# Side-chain requirements for a nanobody against a Streptomyces ricin B lectin domain

A protein surface that mixes hydrophobic and polar groups poses a problem of compromise. A binder must cover the aromatic and aliphatic side chains without stripping water from neighbouring amides and charges that it cannot pair with. The site considered here, formed by loops and strands of a ricin B lectin domain-containing protein from Streptomyces, is such a surface. The binder is a nanobody of 114 residues. All structures and outcomes described here come from computation, and none has been measured experimentally.

Target sequence: MAPIIPDGDYWIRNAAFEDLYVDLSGNSTAPNTPICGWELHKGANQKWHVTTTNGVNQYVIKSAAGDAFISQSDIRIYPPQIAGQPVPLQWSIEPVGENLFRIAFVYANGVITLPSNRKGTQLNLEEWIGERNQKWLFESA

Starting nanobody sequence: QVQLQESGGGLVQAGGSLRLSCAASGSISSKNLAGWYRQAPGKQREFVAISYKTTLQYAGSVKGRFTISRDNAKNTVYLQMNSLEPEDTAVYYCNVIKGLWKYWGQGTQVTVSA

Predicted complex (target, then binder):
Amino acid sequence: MAPIIPDGDYWIRNAAFEDLYVDLSGNSTAPNTPICGWELHKGANQKWHVTTTNGVNQYVIKSAAGDAFISQSDIRIYPPQIAGQPVPLQWSIEPVGENLFRIAFVYANGVITLPSNRKGTQLNLEEWIGERNQKWLFESA
Amino acid sequence: QVQLQESGGGLVQAGGSLRLSCAASGSISSKNLAGWYRQAPGKQREFVAISYKTTLQYAGSVKGRFTISRDNAKNTVYLQMNSLEPEDTAVYYCNVIKGLWKYWGQGTQVTVSA
């Protein structure tokens, strides 16, 4: 089965807050570094290496800034927060509309969500309800 | 909340075997990913093995030598490590995913002498 998102580098844009992109805060690869919505500046901390894994339509998403993968924060704040981590986490990237995708947690009902339009808002993991802030565009970098 | 406690680590000569155990404080089933990771000094924590539903996956460096298994009645995950090599020396960490949360144990040291 061909991958829905080809392996490559992407700017990842929120469908609700269309000027905000997935951003590794402060260009830091330290564990638990917040991953936030931020206006596009095309720095390494906004470029994501999206690579298929040995799971069906599963991907790891690594920052071009270094060894930081899009993953779950170890900080126990509800809902779970999205942060850069040195250990990869696999995600299911699934079409949910015309050029729109959700980034789904493989192991339970949760999707990467941008809960606010304020730049610097940390992404979190919320139950899928189909809102546009849970939908993403993958733009070739 | 799930607390994880690894045991079974220790010092072993190359070619030997060890069996690691990971006891979970709460109920776990095949629908909860269970896995083993390891971290050698000065390196990042790396994938070793995972069990999720009917799927077992292994890092290439351990395939054929290590076997992950689980006893869900005892809420325990195992890693059988055979044909150990000095390069397998690391702290081994248990990982479980339950609900939306990842849980890690404190780790158990495995040291393989030449």

Residues are numbered sequentially along each chain, without an antibody numbering scheme. Each trial mutates the incumbent, meaning the best design so far, and is compared with it.

In the starting model, the binder's CDR3 lies against the target's Gln72, Arg76, Pro80 and Phe105, among others. Binder residues Leu33, Tyr52 and Ile97 gather around the target's Tyr107, while the framework reaches its Pro86 and Val87.

## CDR2 at the target's Tyr107

Trial 1 introduces Y52W, and predicted affinity is essentially unchanged. The binder's Tyr52 rests against the target's Tyr107; tryptophan keeps this contact and also reaches Val106. There is evidently room for a larger ring, but the added surface brings no clear benefit, so tyrosine stays.

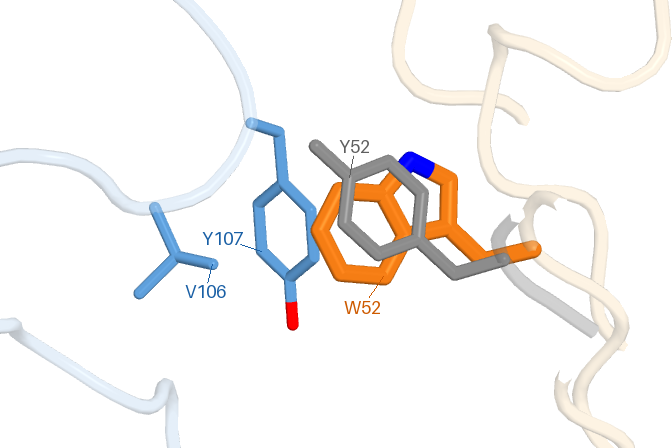
Y52W beside target Val106 and Tyr107, with the old side chain in gray, the new one in orange and target residues in blue. In every panel, a dashed line is a polar contact in that particular model; the discussion ignores those that don't recur across predictions.

## The CDR3 loop

Trial 2 combines G99D and L100F, and predicted affinity decreases. In the incumbent, the binder's Gly99 only grazes the target's Phe105, Tyr107 and Ala108. Its neighbour Leu100 lies against target Pro80, Phe105 and Leu125, and its backbone hydrogen-bonds to Gln72. The variant cannot be placed reliably on the target. Either the new charge or the bulkier ring could be responsible, and the trial does not separate them.

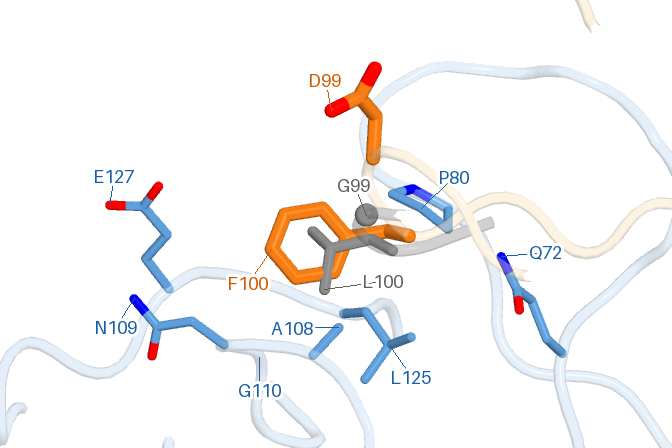
G99D and L100F with target Gln72, Pro80, Ala108, Asn109, Gly110, Leu125 and Glu127.

With G99S alone, trial 3 also lowers predicted affinity. No dependable binding geometry emerges, although serine is a small addition. Glycine's faint contacts explain little, so its value may lie in taking up minimal space or in allowing backbone angles that other residues disfavor.

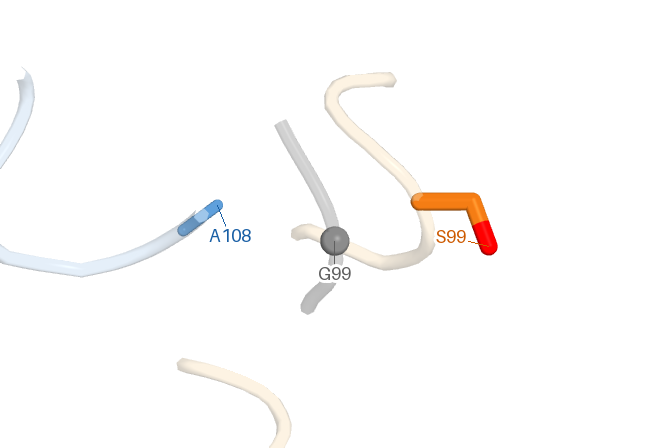
G99S next to target Ala108.

Trial 4 tests L100S, for which predicted affinity falls. Serine could still offer the backbone hydrogen bond, but it lacks the branched hydrocarbon that covers the target's Pro80, Phe105 and Leu125. The position of the binder becomes uncertain, suggesting that this nonpolar contact helps anchor the loop.

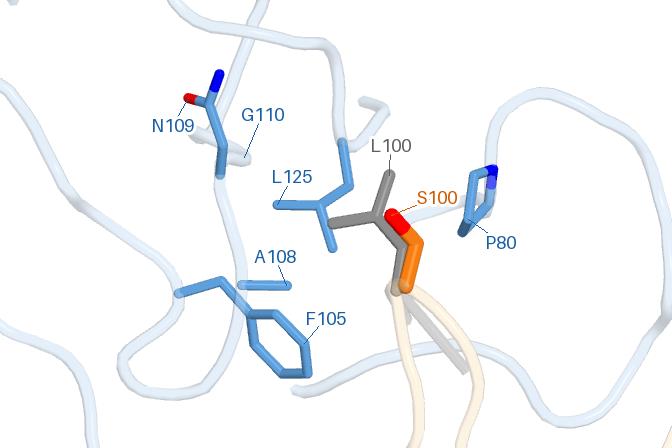
L100S laid onto the incumbent's pose, with target Pro80, Phe105, Ala108, Asn109, Gly110 and Leu125.

In trial 5, G99L decreases predicted affinity. Leucine might seem suited to the nearby target aromatics, yet it yields no well-defined complex. Since both a small polar residue and a larger nonpolar one fare worse than glycine, the constraint is probably space or loop conformation.

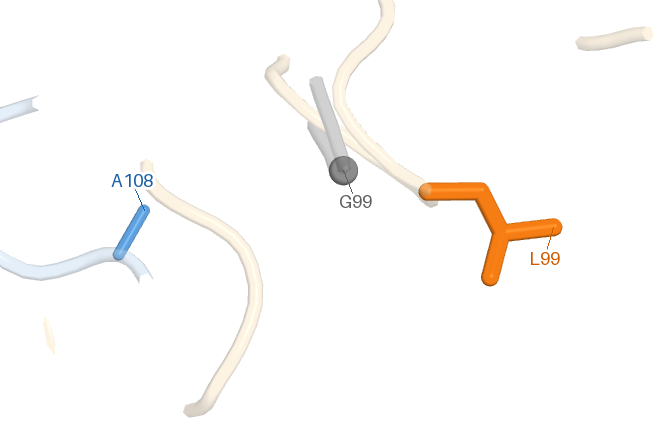
G99L next to target Ala108.

## CDR1 and CDR2 around Tyr107

Trial 6 makes the CDR1 mutation L33Y, and predicted affinity drops. The binder's Leu33 sits against the target's Tyr107, whereas the tyrosine variant has no trustworthy placement. A long, rigid ring may fit poorly in a spot already shared with the binder's Tyr52 and Ile97.

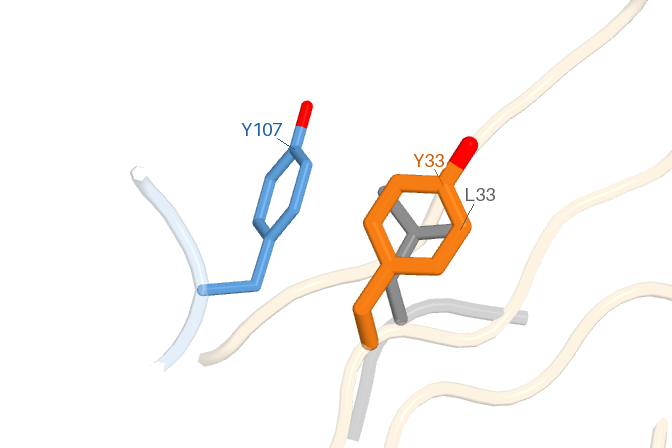
L33Y beside target Tyr107.

Y52V, in trial 7, likewise reduces predicted affinity. The model no longer settles on a clear arrangement. Valine is short and branched near the backbone, so it plausibly cannot replace the flat face that tyrosine or tryptophan presents to the target's Tyr107.

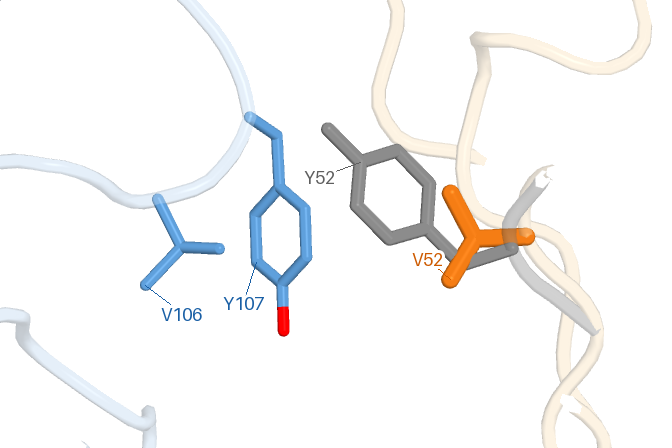
Y52V laid onto the incumbent's pose, with target Val106 and Tyr107.

Trial 8 introduces I50K, and predicted affinity increases. The binder's Ile50 has no persistent contact with the target, while the longer lysine just reaches target Gln90 and Tyr107. An amine on a flexible chain is a reasonable match for this polar edge, although such light contacts do not fully explain the gain. The Lys50 design becomes the incumbent.

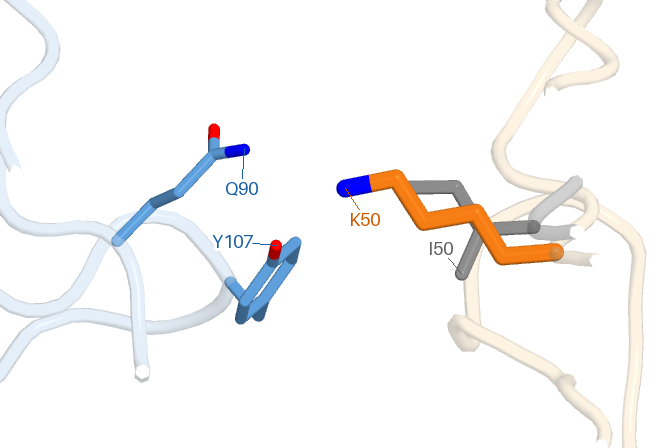
I50K with target Gln90 and Tyr107.

## CDR3 near Gln72 and CDR2 near Tyr107

Trial 9 pairs L100E with K102R, and predicted affinity decreases sharply. In the incumbent, the binder's Leu100 contacts target Phe105, Ala108 and Leu125. The binder's Lys102 forms a salt bridge with target Asp74 and hydrogen-bonds to Ser71, Gln72 and Arg76. The variant has no credible docked structure. Putting a carboxylate on a nonpolar patch would be costly, in keeping with L100S, but the bulkier arginine may also contribute.

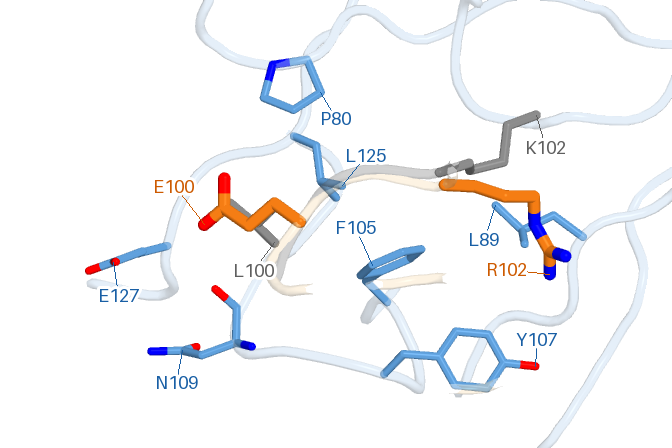
L100E and K102R laid onto the incumbent's pose, with target Pro80, Leu89, Phe105, Tyr107, Asn109, Leu125 and Glu127.

Predicted affinity declines with Y52H in trial 10. Histidine retains a flat ring, but one smaller and more polar than tyrosine, and the binder's placement becomes doubtful. In this incumbent, it may offer the target's Tyr107 too little surface.

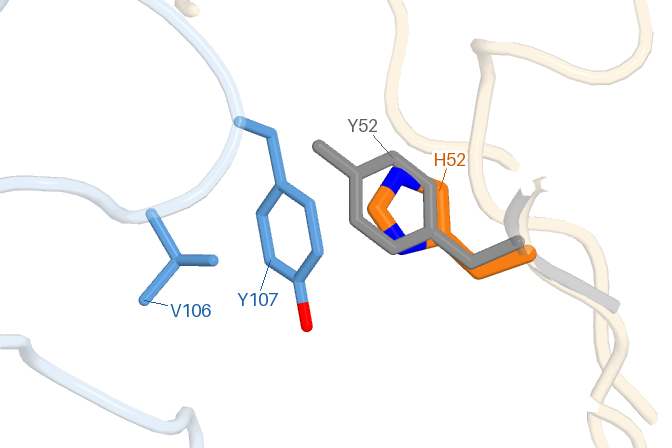
Y52H beside target Val106 and Tyr107.

Trial 11 makes K102L, and predicted affinity rises markedly. The binder gives up its salt bridge to target Asp74 and its hydrogen bond to Ser71. Leu102 keeps the backbone hydrogen bonds to target Gln72 and Arg76 and now nestles against Leu89. A likely reading is that lysine's polar bonds barely repay the cost of removing water from its charge, whereas leucine covers a hydrophobic neighbour without that penalty.

The whole binder also shifts, so the gain need not be local. Its Leu33 reaches target Val106, its Gln44 meets Phe69, and its Lys50 hydrogen-bonds to Gln58. In exchange, binder Tyr37, Ile97 and Leu100 lose contact with target Val87, Tyr107 and Phe105, respectively. Leu102 is carried forward alongside Lys50.

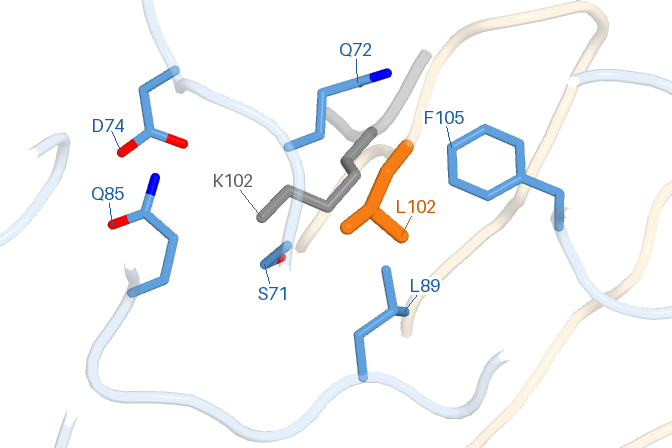
K102L with target Ser71, Gln72, Asp74, Gln85, Leu89 and Phe105.

## The CDR loops along Tyr107, Leu89 and Asn54

Trial 12 applies Y52H to the new incumbent, and predicted affinity holds about level. Histidine now lies against the target's Tyr107, as tyrosine does. The contrast with trial 10 suggests that the interface formed with Leu102 depends less on the size of this ring. With no gain, the incumbent keeps Tyr52.

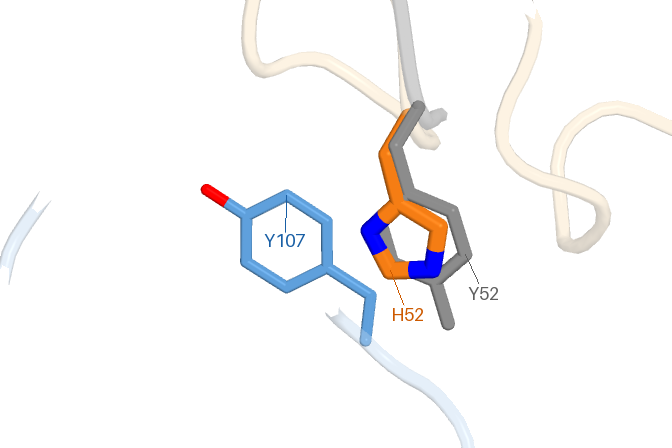
Y52H beside target Tyr107.

In trial 13, Y52M brings a decrease in predicted affinity. Methionine still touches the target's Tyr107, but the binder's Leu100 loses its contact with target Glu127. A flexible chain may position the binder less precisely than a ring does, which would also fit the result for valine.

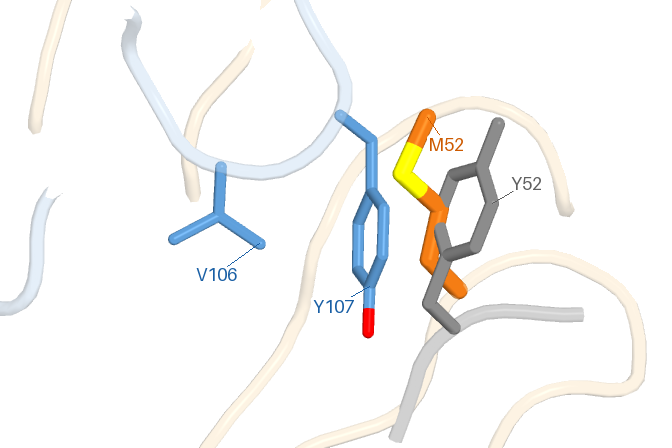
Y52M beside target Val106 and Tyr107.

Trial 14 combines L33N and L102F, and predicted affinity falls steeply. The incumbent's Leu33 covers target Val106 and Tyr107, and its Leu102 adjoins target Leu89; the variant gives no reliable structure of the complex. Asparagine puts a polar amide on a hydrophobic surface, while phenylalanine may crowd the space near Leu89. Their contributions cannot be separated.

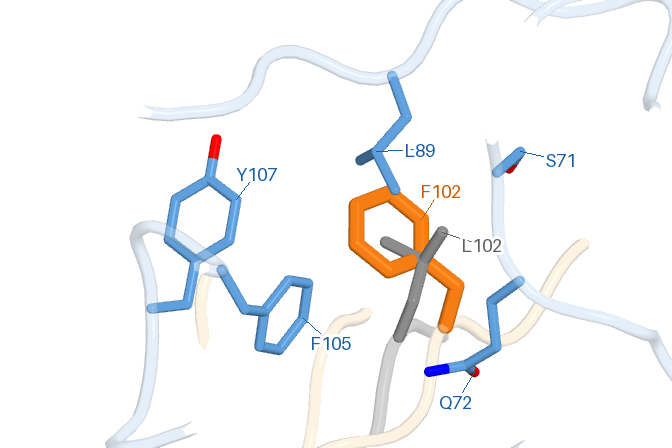
L102F, one of the trial's two mutations, with target Ser71, Gln72, Leu89, Phe105 and Tyr107.

Trial 15 joins Y52H with Q57I, and predicted affinity increases. The binder's His52 maintains contact with target Tyr107. Binder Gln57 hydrogen-bonds to that tyrosine in the incumbent, whereas Ile57 instead rests against target Asn54. Elsewhere, binder Gln44 loses a hydrogen bond to target Asp67 and gains contact with Pro88, and binder Tyr103 parts from target Arg76.

Because Y52H alone is neutral in this incumbent, the gain points to Ile57, though it may depend on the pairing. Close packing against the Asn54 loop may be worth more than a hydrogen bond for which water competes. Both mutations are kept.

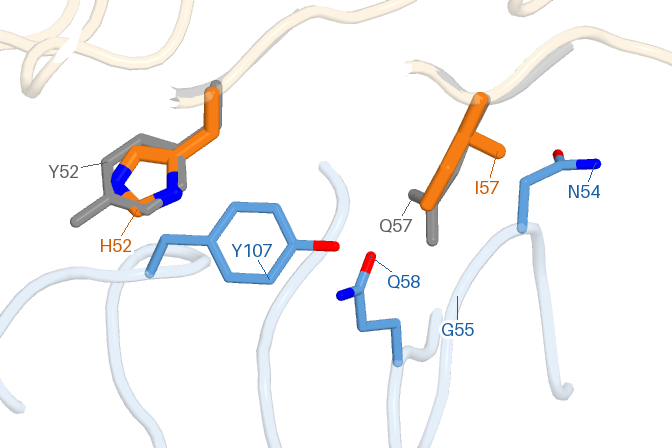
Y52H and Q57I with target Asn54, Gly55, Gln58 and Tyr107.

## The assembled interface

The best design overall carries I50K, Y52H, Q57I and K102L. Its interface is modelled with confidence, and its predicted affinity is far higher than that of the starting nanobody.

Final nanobody sequence: QVQLQESGGGLVQAGGSLRLSCAASGSISSKNLAGWYRQAPGKQREFVAKSHKTTLIYAGSVKGRFTISRDNAKNTVYLQMNSLEPEDTAVYYCNVIKGLWLYWGQGTQVTVSA

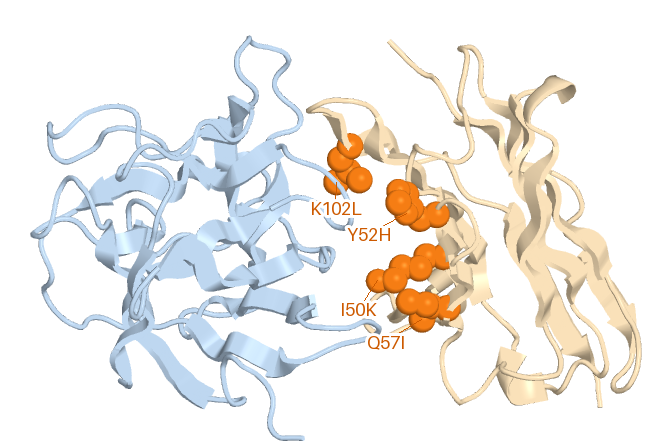
The final complex, with the target in pale blue, the binder in pale orange and side chains that differ from the start as orange spheres.

## What the target asks of a binder

In CDR3, the predictions favor glycine at position 99 and leucine at both 100 and 102. In the final model, Leu100 lies against target Tyr78, Pro80 and Leu125 through Glu127, and Leu102 against Leu89, while both hydrogen-bond to Gln72 through their backbones. Binder Trp101, on target Arg76 and Pro80, and Ile97, on Phe105, add to this surface but are not tested by mutation. Neither are the framework contacts with target Asn54, Phe69, Val87 and Pro88.

Around the target's Val106 and Tyr107, the predictions favor leucine at binder position 33 and an aromatic ring at 52, with histidine tolerated only in designs containing Leu102. At the polar edge they favor Lys50, which ultimately hydrogen-bonds to target Gln58, Gln90 and the Asn54 backbone, together with Ile57 against Asn54.

The predictions argue against adding a side chain at binder position 99, serine at 100, tyrosine at 33, and valine or methionine at 52. Glutamate or phenylalanine at 100, arginine or phenylalanine at 102 and asparagine at 33 are suspect, but appear only in double mutants. A salt bridge to the target's Asp74 need not be preserved, since predicted affinity is much higher when position 102 offers leucine to Leu89 instead.